The target is the bacterial sulfur reduction protein DsrE.

Target sequence: MDKTLAFIITKDKHINYIVGLVSAAAKKNYDIKIFIMDRGVFLTENDKFISIIKKNNIGNVSVCEYSCNVNGVSSRTKEFNYASQFENAKMINKLKKHDRIVLF

Starting antibody Fv, with heavy and light chains each numbered sequentially: VH: EVQLVQSGAEVKEPGSSVKVSCKASGGTFGSSFISWVRQAPGQGLEWMGVIIPRYNAANYAQKFQGRVTITADESTTTVYMELSSLRSDDTALYYCARQTLMEVDESFGVIILDPWGQGTLVTVSS VL: AIRMTQSPSSLSASVGDRVTITCRASQSISRDLNWYQQKPGKAPKVLIYGASSLQSGVPSRFSGSGSGTDFTLTISRLQPEDFATYYCQQLTLTSSSFGGGTKVEIK

Folding the sequences together gives this model.
Amino acid sequence: MDKTLAFIITKDKHINYIVGLVSAAAKKNYDIKIFIMDRGVFLTENDKFISIIKKNNIGNVSVCEYSCNVNGVSSRTKEFNYASQFENAKMINKLKKHDRIVLF
Amino acid sequence: EVQLVQSGAEVKEPGSSVKVSCKASGGTFGSSFISWVRQAPGQGLEWMGVIIPRYNAANYAQKFQGRVTITADESTTTVYMELSSLRSDDTALYYCARQTLMEVDESFGVIILDPWGQGTLVTVSS
Amino acid sequence: AIRMTQSPSSLSASVGDRVTITCRASQSISRDLNWYQQKPGKAPKVLIYGASSLQSGVPSRFSGSGSGTDFTLTISRLQPEDFATYYCQQLTLTSSSFGGGTKVEIK
């Protein structure tokens, strides 16, 4: 894995586009990190999204628990890390200068 | 101490664009999120968007989506906000502000805006 | 987006009065609410973060309470320097909303 590509997902729109981009990045051997917040938390209930995470063994999916509560997303998927807004901010701050971020 | 210093006041014609700068000093630029907030005369505060300067990754309020662009230049520690297709109701004081993580207790923390820039008045002539 | 409704929009008060300002969120925001003070010609400054935590340097006459949708800012004994406009704010890493503001004026 040559470099990290981080996805910050803030919206519940363009789900098929996001799934396609994550899948393409996984095939190109990026180290993938995914941060899900705001209305993006609805992806944690989307079967296409969950499936692509499992199929590509993406182990770094962090979900804002605050955003889940605000948006009424009560389900929890064991493959995802549900963390506070504060903890997610700290994880994003640890990304390196040469890493890349795509924000949706 | 961290400071945000903004560019000077501007007078613009309707239909034009404005680009406001926000220079950070005090050495906290790369890891800090920077928000933009505006305030029309006699009105309240209105959040416009945020940028992660190190990555040039920005998110915008829906109201401004398509008209606002927020960018950063890490080499000069400067963030820019550009608002296009200006109208008279875009006359406002435009602020940049740093997002700061505040720990409340071991399991709970929040984000505040601190510090703020001094503000940049943009007047769109009618 | 989360709408923040602040009331009253303005109030008149005398030095020494107890002042109460309220803020309602359109949906639960837990304790993720901040209060700011803004004086004419100045940028806002944070008073209270996380609904009830007092920012360093802010006098103890300021207090905040609430959780969920209903929040209150209280000034227990109003001072001359407290005549200002007050804003509540909900803020995430990538999104924010402000209340409409409450102007506190000299009676």
């Amino acid at each position: 894995m040559d470099k990290t590509l981080a996805f910050i997902i803030t919206k519940d729109k363009h789900i098929n586009y996001i799934v396609g981009l994550v899948s393409a990045a996984a095939k190109k051997n990026y180290d993938i990190k995914i941060f899900i917040m705001d209305r993006g938390v609805f992806l944690t209930e989307n079967d296409k999204f969950i499936s692509i995470i499992k199929k590509n063994n993406i182990g770094n999916v962090s979900v804002c628990e605050y955003s889940c509560n605000v948006n009424g997303v009560s389900s929890r998927t064991k493959e995802f890390n549900y963390a506070s807004q504060f903890e997610n901010a700290k994880m994003i701050n640890k990304l390196k200068k040469h890493d890349r971020i795509v924000l949706f | 101490e961290v400071q945000l210093v903004q560019s000077g006041a501007e007078v613009k014609e309707p239909g034009s664009s404005v680009k406001v700068s926000c220079k950070a000093s005090g050495g906290t630029f790369g890891s800090s999120f920077i928000s933009w907030v505006r305030q029309a005369p006699g009105q309240g505060l209105e959040w416009m968007g945020v940028i992660i300067p190190r990555y040039n990754a920005a998110n915008y309020a829906q109201k401004f989506q398509g008209r606002v662009t927020i960018t950063a230049d890490e080499s000069t520690t400067t963030v820019y906000m550009e608002l296009s297709s200006l109208r008279s109701d875009d006359t406002a004081l435009y602020y940049c502000a740093r997002q700061t993580l505040m720990e409340v207790d071991e399991s709970f923390g929040v984000i505040i805006l601190d510090p703020w820039g001094q503000g940049t008045l943009v007047t769109v002539s009618s | 987006a989360i709408r923040m409704t602040q009331s009253p929009s303005s109030l008149s008060a005398s030095v020494g009065d107890r002042v109460t300002i309220t803020c309602r969120a359109s949906q639960s925001i837990s304790r993720d609410l901040n209060w700011y003070q803004q004086k004419p010609g100045k940028a806002p400054k944070v008073l209270i973060y996380g609904a009830s935590s007092l920012q360093s340097g802010v006098p103890s006459r300021f207090s905040g309470s609430g959780s969920g949708t209903d929040f209150t800012l209280t000034i227990s004994r109003l001072q001359p320097e407290d005549f200002a406009t007050y804003y509540c704010q909900q803020l995430t890493l990538t999104s924010s909303s402000f209340g409409g503001g409450t102007k506190v004026e000299i009676k």

Nothing here was tested in the laboratory: all structures and effects on binding are computed predictions.

## Design 1

What does light Asp32Ile do in CDR-L1? It is predicted to improve binding and becomes the running best. Aspartate lies against target Tyr66 and hydrogen-bonds to target Gln85. Isoleucine gives up the bond but keeps the ring contact, suggesting that a nonpolar neighbor suits Tyr66 better than a charged one.

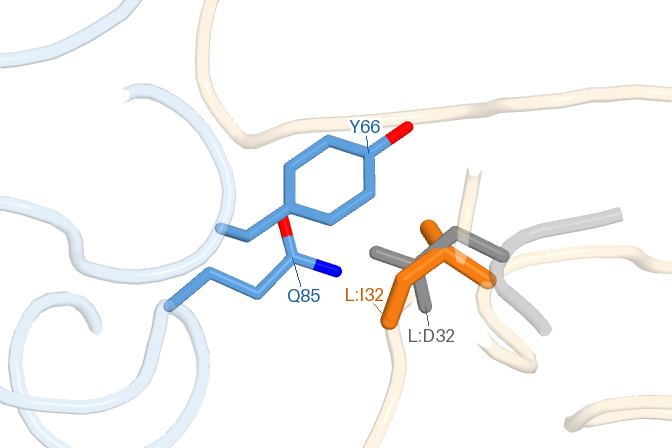
Light Asp32Ile beside target Tyr66 and Gln85, with the old side chain gray, the new one orange and target residues blue. These views use one predicted model apiece and draw its polar contacts as dashes; the text goes by what most predictions agree on, which may be fewer bonds.

## Design 2

How does heavy Tyr55Ile fare in CDR-H2? Predicted affinity is far lower. Tyrosine hydrogen-bonds to the backbone of target Leu95 and Lys96 and rests against Asp99, Arg100 and Ile101. The shorter isoleucine, with no hydroxyl, reaches only Ile101. Heavy Arg54 gains bonds to the target backbone nearby, apparently too little compensation.

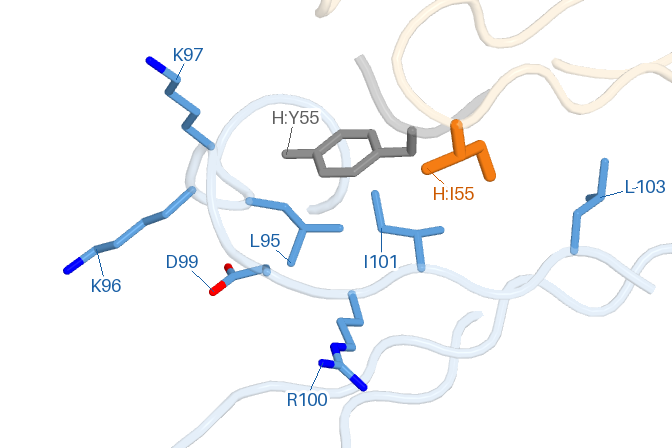
Heavy Tyr55Ile with target residues including Leu95, Lys96, Asp99 and Ile101.

## Design 3

What follows from light Ser28Leu in CDR-L1? It scores level with the running best and is not kept. Serine and leucine both merely graze target Val70, so the extra nonpolar surface probably finds little to cover.

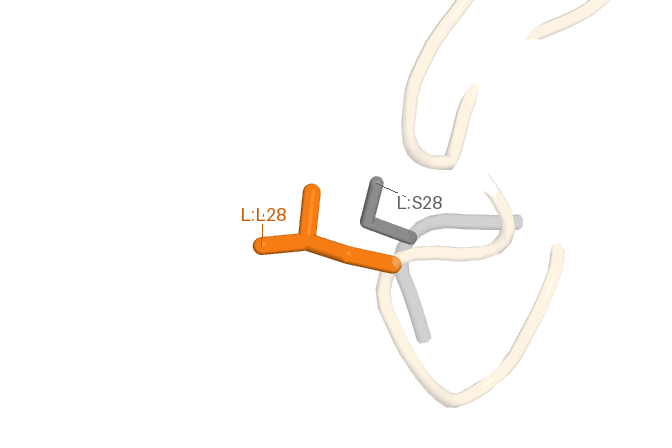
Light Ser28Leu, with no target residue close enough to be drawn.

## Design 4

What happens with light Ile32Tyr + Thr92Tyr? The pair underperforms badly in silico. Both original residues touch target Tyr66, and light Thr92, in CDR-L3, also hydrogen-bonds to target Asp38. The mutant cannot be placed reliably on the target, so its contacts are unknown. The added rings may crowd the site, but neither can be blamed individually.

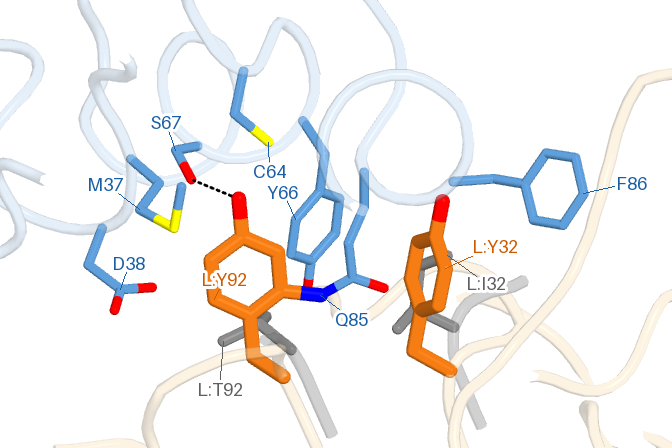
Light Ile32Tyr + Thr92Tyr with target residues including Asp38, Tyr66 and Gln85.

## Design 5

How does light Ile32Met + Leu93Phe compare? It is expected to be a much weaker binder. In the running best, light Ile32 meets target Tyr66, and light Leu93 nestles against target Met37 and Ala89. Both replacements are nonpolar, yet no dependable binding arrangement emerges. Shape may matter here, though the effects of the two mutations cannot be separated.

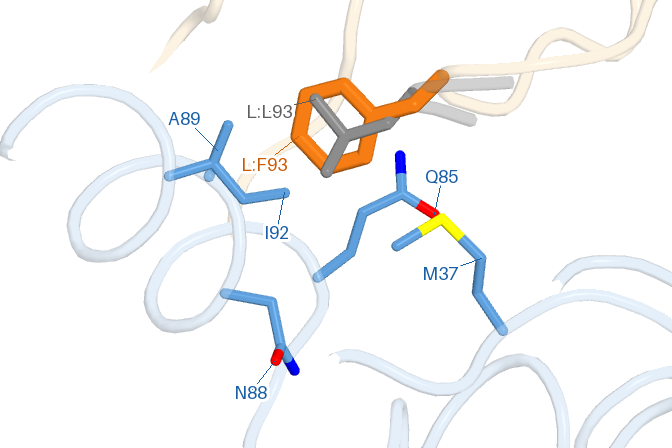
Light Leu93Phe with target residues including Met37, Ala89 and Ile92.

## Design 6

What is the effect of heavy Tyr55Phe? It is predicted to impair binding. The ring still contacts target Leu95, Asp99 and Ile101, but removing the hydroxyl ends the backbone hydrogen bonds to Leu95 and Lys96. The setback is smaller than with isoleucine, which suggests that ring and hydroxyl both contribute.

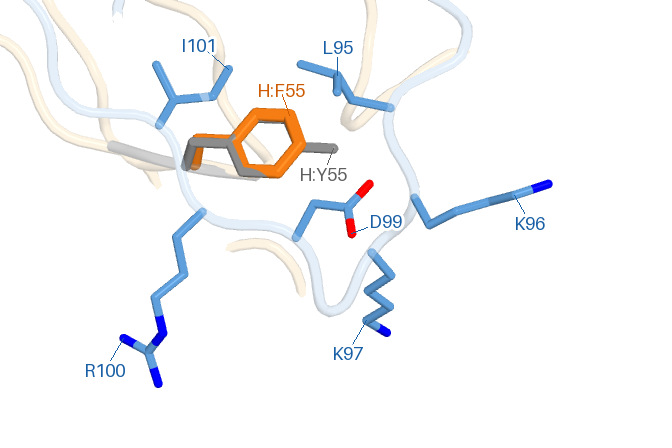
Heavy Tyr55Phe with target residues including Leu95, Lys96, Asp99 and Ile101.

## Design 7

Where does light Thr94Asn, in CDR-L3, leave the design? It scores far below the running best. Threonine hydrogen-bonds to target Asp38 while fitting against Thr10 and Met37. Asparagine can also donate hydrogen bonds, but its position in the complex is too uncertain to interpret. Threonine's compact pairing of hydroxyl and methyl may be what this spot needs.

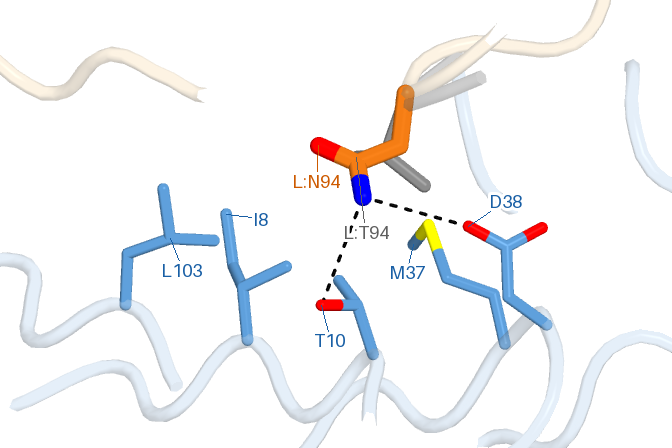
Light Thr94Asn with target residues including Thr10, Met37 and Asp38.

## Design 8

What does heavy Ile111Leu do in CDR-H3? Predicted affinity is lower. Both isomers lie against target Gln85, so the contacts do not explain the drop. Their different branching might affect the loop's shape.

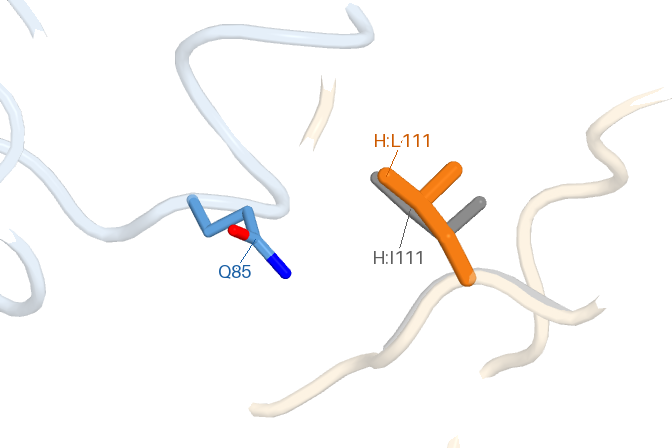
Heavy Ile111Leu beside target Gln85.

## Design 9

How does light Thr92Lys fare? This mutation is predicted to impair binding severely. Threonine hydrogen-bonds to target Asp38 and touches Tyr66. Lysine could in principle pair with the aspartate, but no trustworthy model of the complex results. Its long side chain may not fit where threonine does.

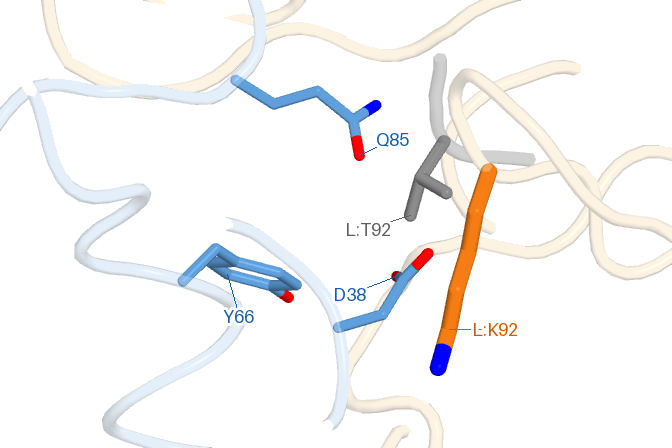
Light Thr92Lys with target Asp38, Tyr66 and Gln85.

## Design 10

What comes of heavy Ser31Ala + Val110Ile? The pair outperforms the running best in silico and replaces it. In CDR-H1, alanine settles against target Asn93, which serine only brushed. In CDR-H3, valine skims target Gln85 and Phe86, and isoleucine skims only Phe86. The backbone of light Leu91 also gains a hydrogen bond to target Gln85. These shifts may help, but neither mutation can take the credit alone.

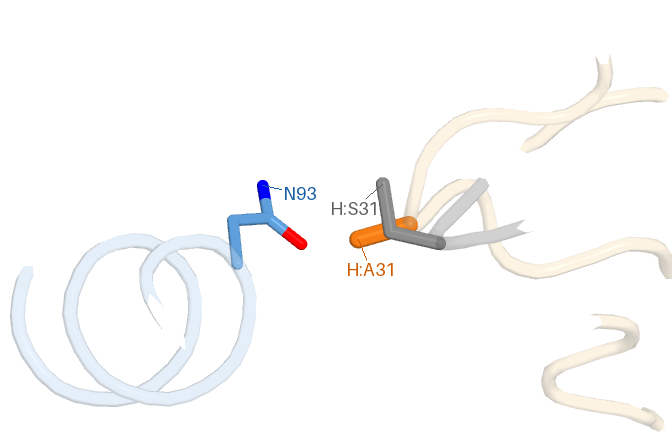
Heavy Ser31Ala beside target Asn93.

## Design 11

What happens with light Ile32Thr? It is expected to be a weaker binder. In the current running best, isoleucine touches both target Tyr66 and Gln85. Threonine keeps only Tyr66, while light Thr92 picks up contact with Gln85 and heavy Ala31 loses target Asn93. As with the original aspartate, a small polar side chain seems to serve less well than isoleucine.

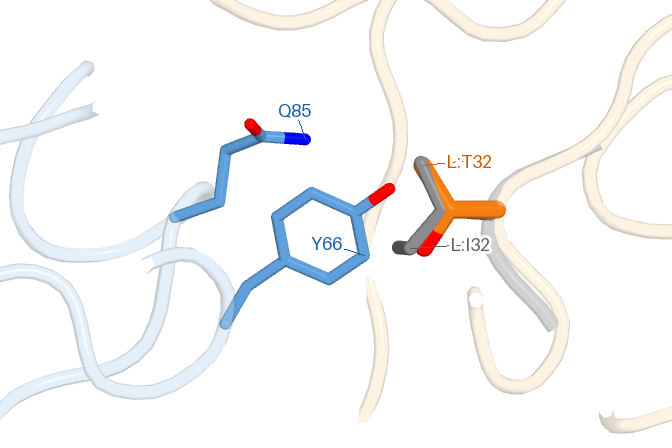
Light Ile32Thr with target Tyr66 and Gln85.

## Design 12

How does heavy Phe33Trp compare in CDR-H1? Predicted affinity is higher, making this the running best. Tryptophan preserves phenylalanine's contact with target Ile92 and adds a hydrogen bond to Asn93, which its ring NH can donate. Heavy Asn59 also gains a bond to target Thr10, while heavy Ala31 loses touch with Asn93. Adding polar bonding without sacrificing nonpolar contact plausibly explains the gain.

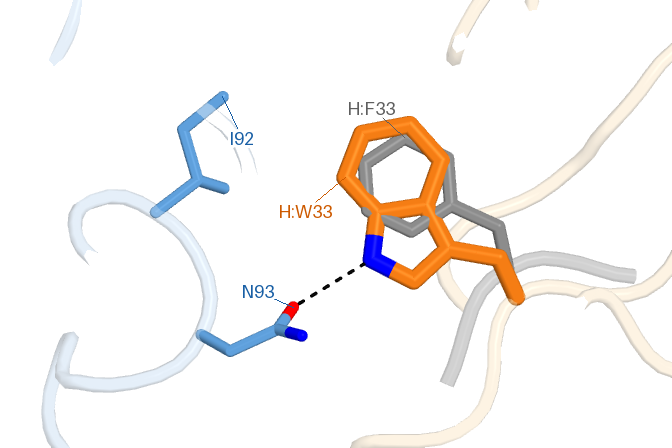
Heavy Phe33Trp with target Ile92 and Asn93.

## Design 13

What follows from heavy Arg54Ile in CDR-H2? The design scores well below the running best, a large drop. Both side chains lie against target Lys97. Heavy Glu74 gains a salt bridge to that lysine, while heavy Ala57 loses contact with target Ile101. The loop may sit differently, but these changes hardly account for so large a loss.

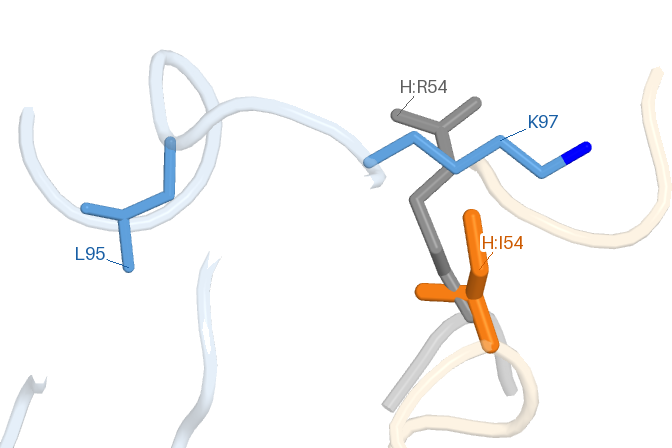
Heavy Arg54Ile with target Leu95 and Lys97.

## Design 14

What is the effect of heavy Tyr55Arg? It underperforms by a wide margin in silico. Arginine retains tyrosine's backbone hydrogen bonds to target Leu95 and Lys96 and adds others to Lys97 and Asp99. It still touches target Ile101, although heavy Ala57 no longer does. The extra bonds apparently cannot replace the aromatic ring, and positive charge may be unwelcome beside the target's lysines.

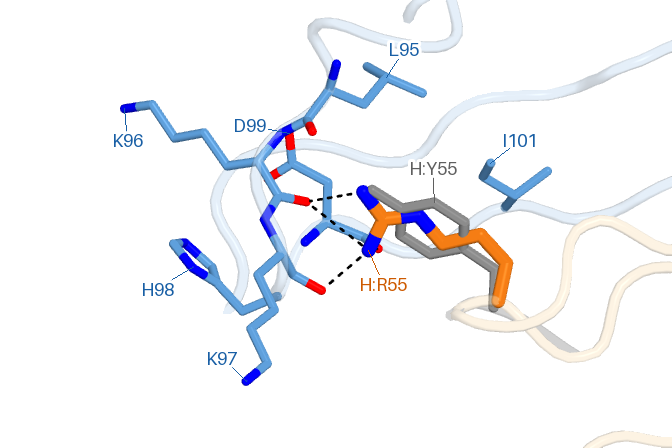
Heavy Tyr55Arg with target residues including Leu95, Lys96, Lys97, Asp99 and Ile101.

## Design 15

How does heavy Met102Val + Ile110Val fare in CDR-H3? Predicted affinity is essentially unchanged, and the running best stays. Both positions only skim target Phe86 before and after, with the restored valine at 110 also brushing Gln85. Light Gln27 loses its snug fit against target Val70 at no evident cost. The mutated positions seem peripheral, though opposing effects could cancel.

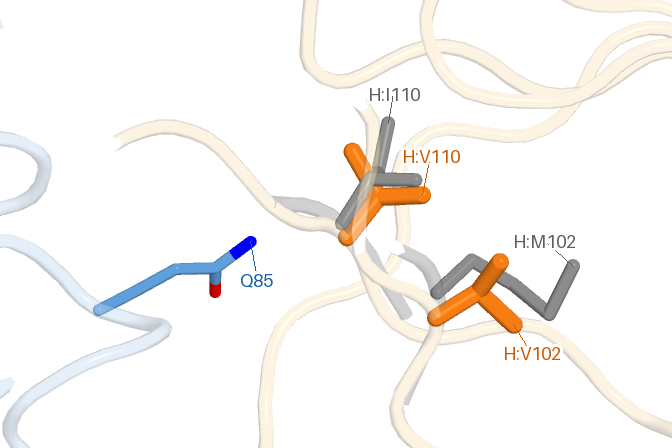
Heavy Met102Val + Ile110Val with target Gln85.

## Design 16

What does light Ser28Tyr do? It is predicted to impair binding. Tyrosine, like serine and leucine, makes only glancing contact with target Val70. The hydrogen bond from heavy Asn59 to target Thr10 disappears, but the local contacts do not show why tyrosine costs something when leucine does not.

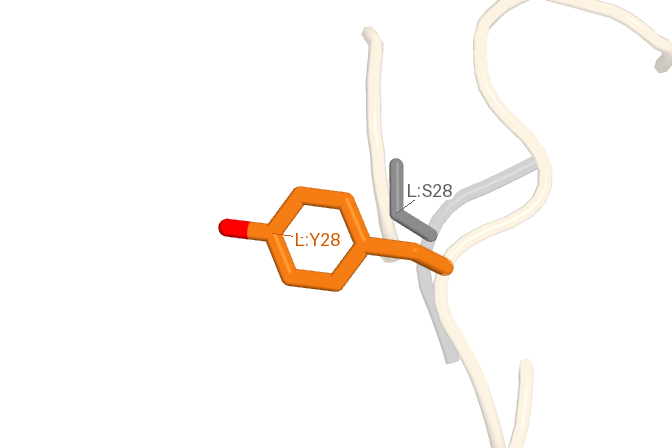
Light Ser28Tyr, with no target residue near enough to be drawn.

## Design 17

Where does light Thr92Phe leave the design? It is expected to be a far weaker binder. Threonine's hydrogen bond to target Asp38 and its contacts with Tyr66 and Gln85 give way to contact with Val70. Light Ile29 and Gln90 also lose their hold on Tyr66, despite a new bond from the light Leu93 backbone to target Gln85. Together with the lysine result, this suggests that bulk here disrupts the fit around Tyr66.

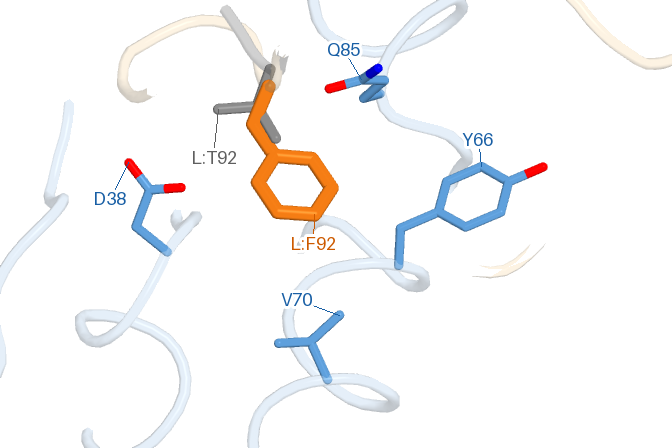
Light Thr92Phe with target Asp38, Tyr66, Val70 and Gln85.

## What this target wants

Design 12 is the overall best, carrying light Asp32Ile and heavy Ser31Ala + Phe33Trp + Val110Ile. It scores far above the starting antibody, and its interface is predicted with confidence.

Final sequence: VH: EVQLVQSGAEVKEPGSSVKVSCKASGGTFGASWISWVRQAPGQGLEWMGVIIPRYNAANYAQKFQGRVTITADESTTTVYMELSSLRSDDTALYYCARQTLMEVDESFGIIILDPWGQGTLVTVSS VL: AIRMTQSPSSLSASVGDRVTITCRASQSISRILNWYQQKPGKAPKVLIYGASSLQSGVPSRFSGSGSGTDFTLTISRLQPEDFATYYCQQLTLTSSSFGGGTKVEIK

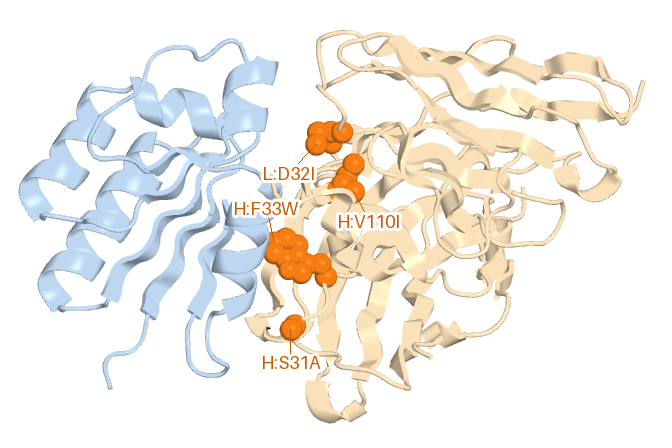
The whole final complex, with the target pale blue, the binder pale orange and side chains that differ from the start as orange spheres.

Around target Tyr66 and Asp38, the predictions favor nonpolar isoleucine at light 32 and compact, hydrogen-bonding threonines at light 92 and 94. Light Ile29 and Gln90 also hold Tyr66, while light Leu93 covers target Met37 and Ala89.

On the heavy chain, they favor aromatic rings that can donate a hydrogen bond: Trp33 for target Ile92 and Asn93, and Tyr55 for target Ile101 and the Leu95 and Lys96 backbone. Heavy Arg54 and Ile111 are preferred to the replacements tried, for unclear reasons. Heavy Ala57, Asn59 and Leu101, and light Ile2 and Gln27, also contact the target, but their preferences are untested.

The predictions argue against bulky side chains at light 92, small polar ones at light 32, asparagine at light 94 and giving up either the ring or the hydroxyl at heavy 55. Enlarging light 28 brings no predicted gain, and extra hydrogen bonds do not appear to make up for a poorer fit.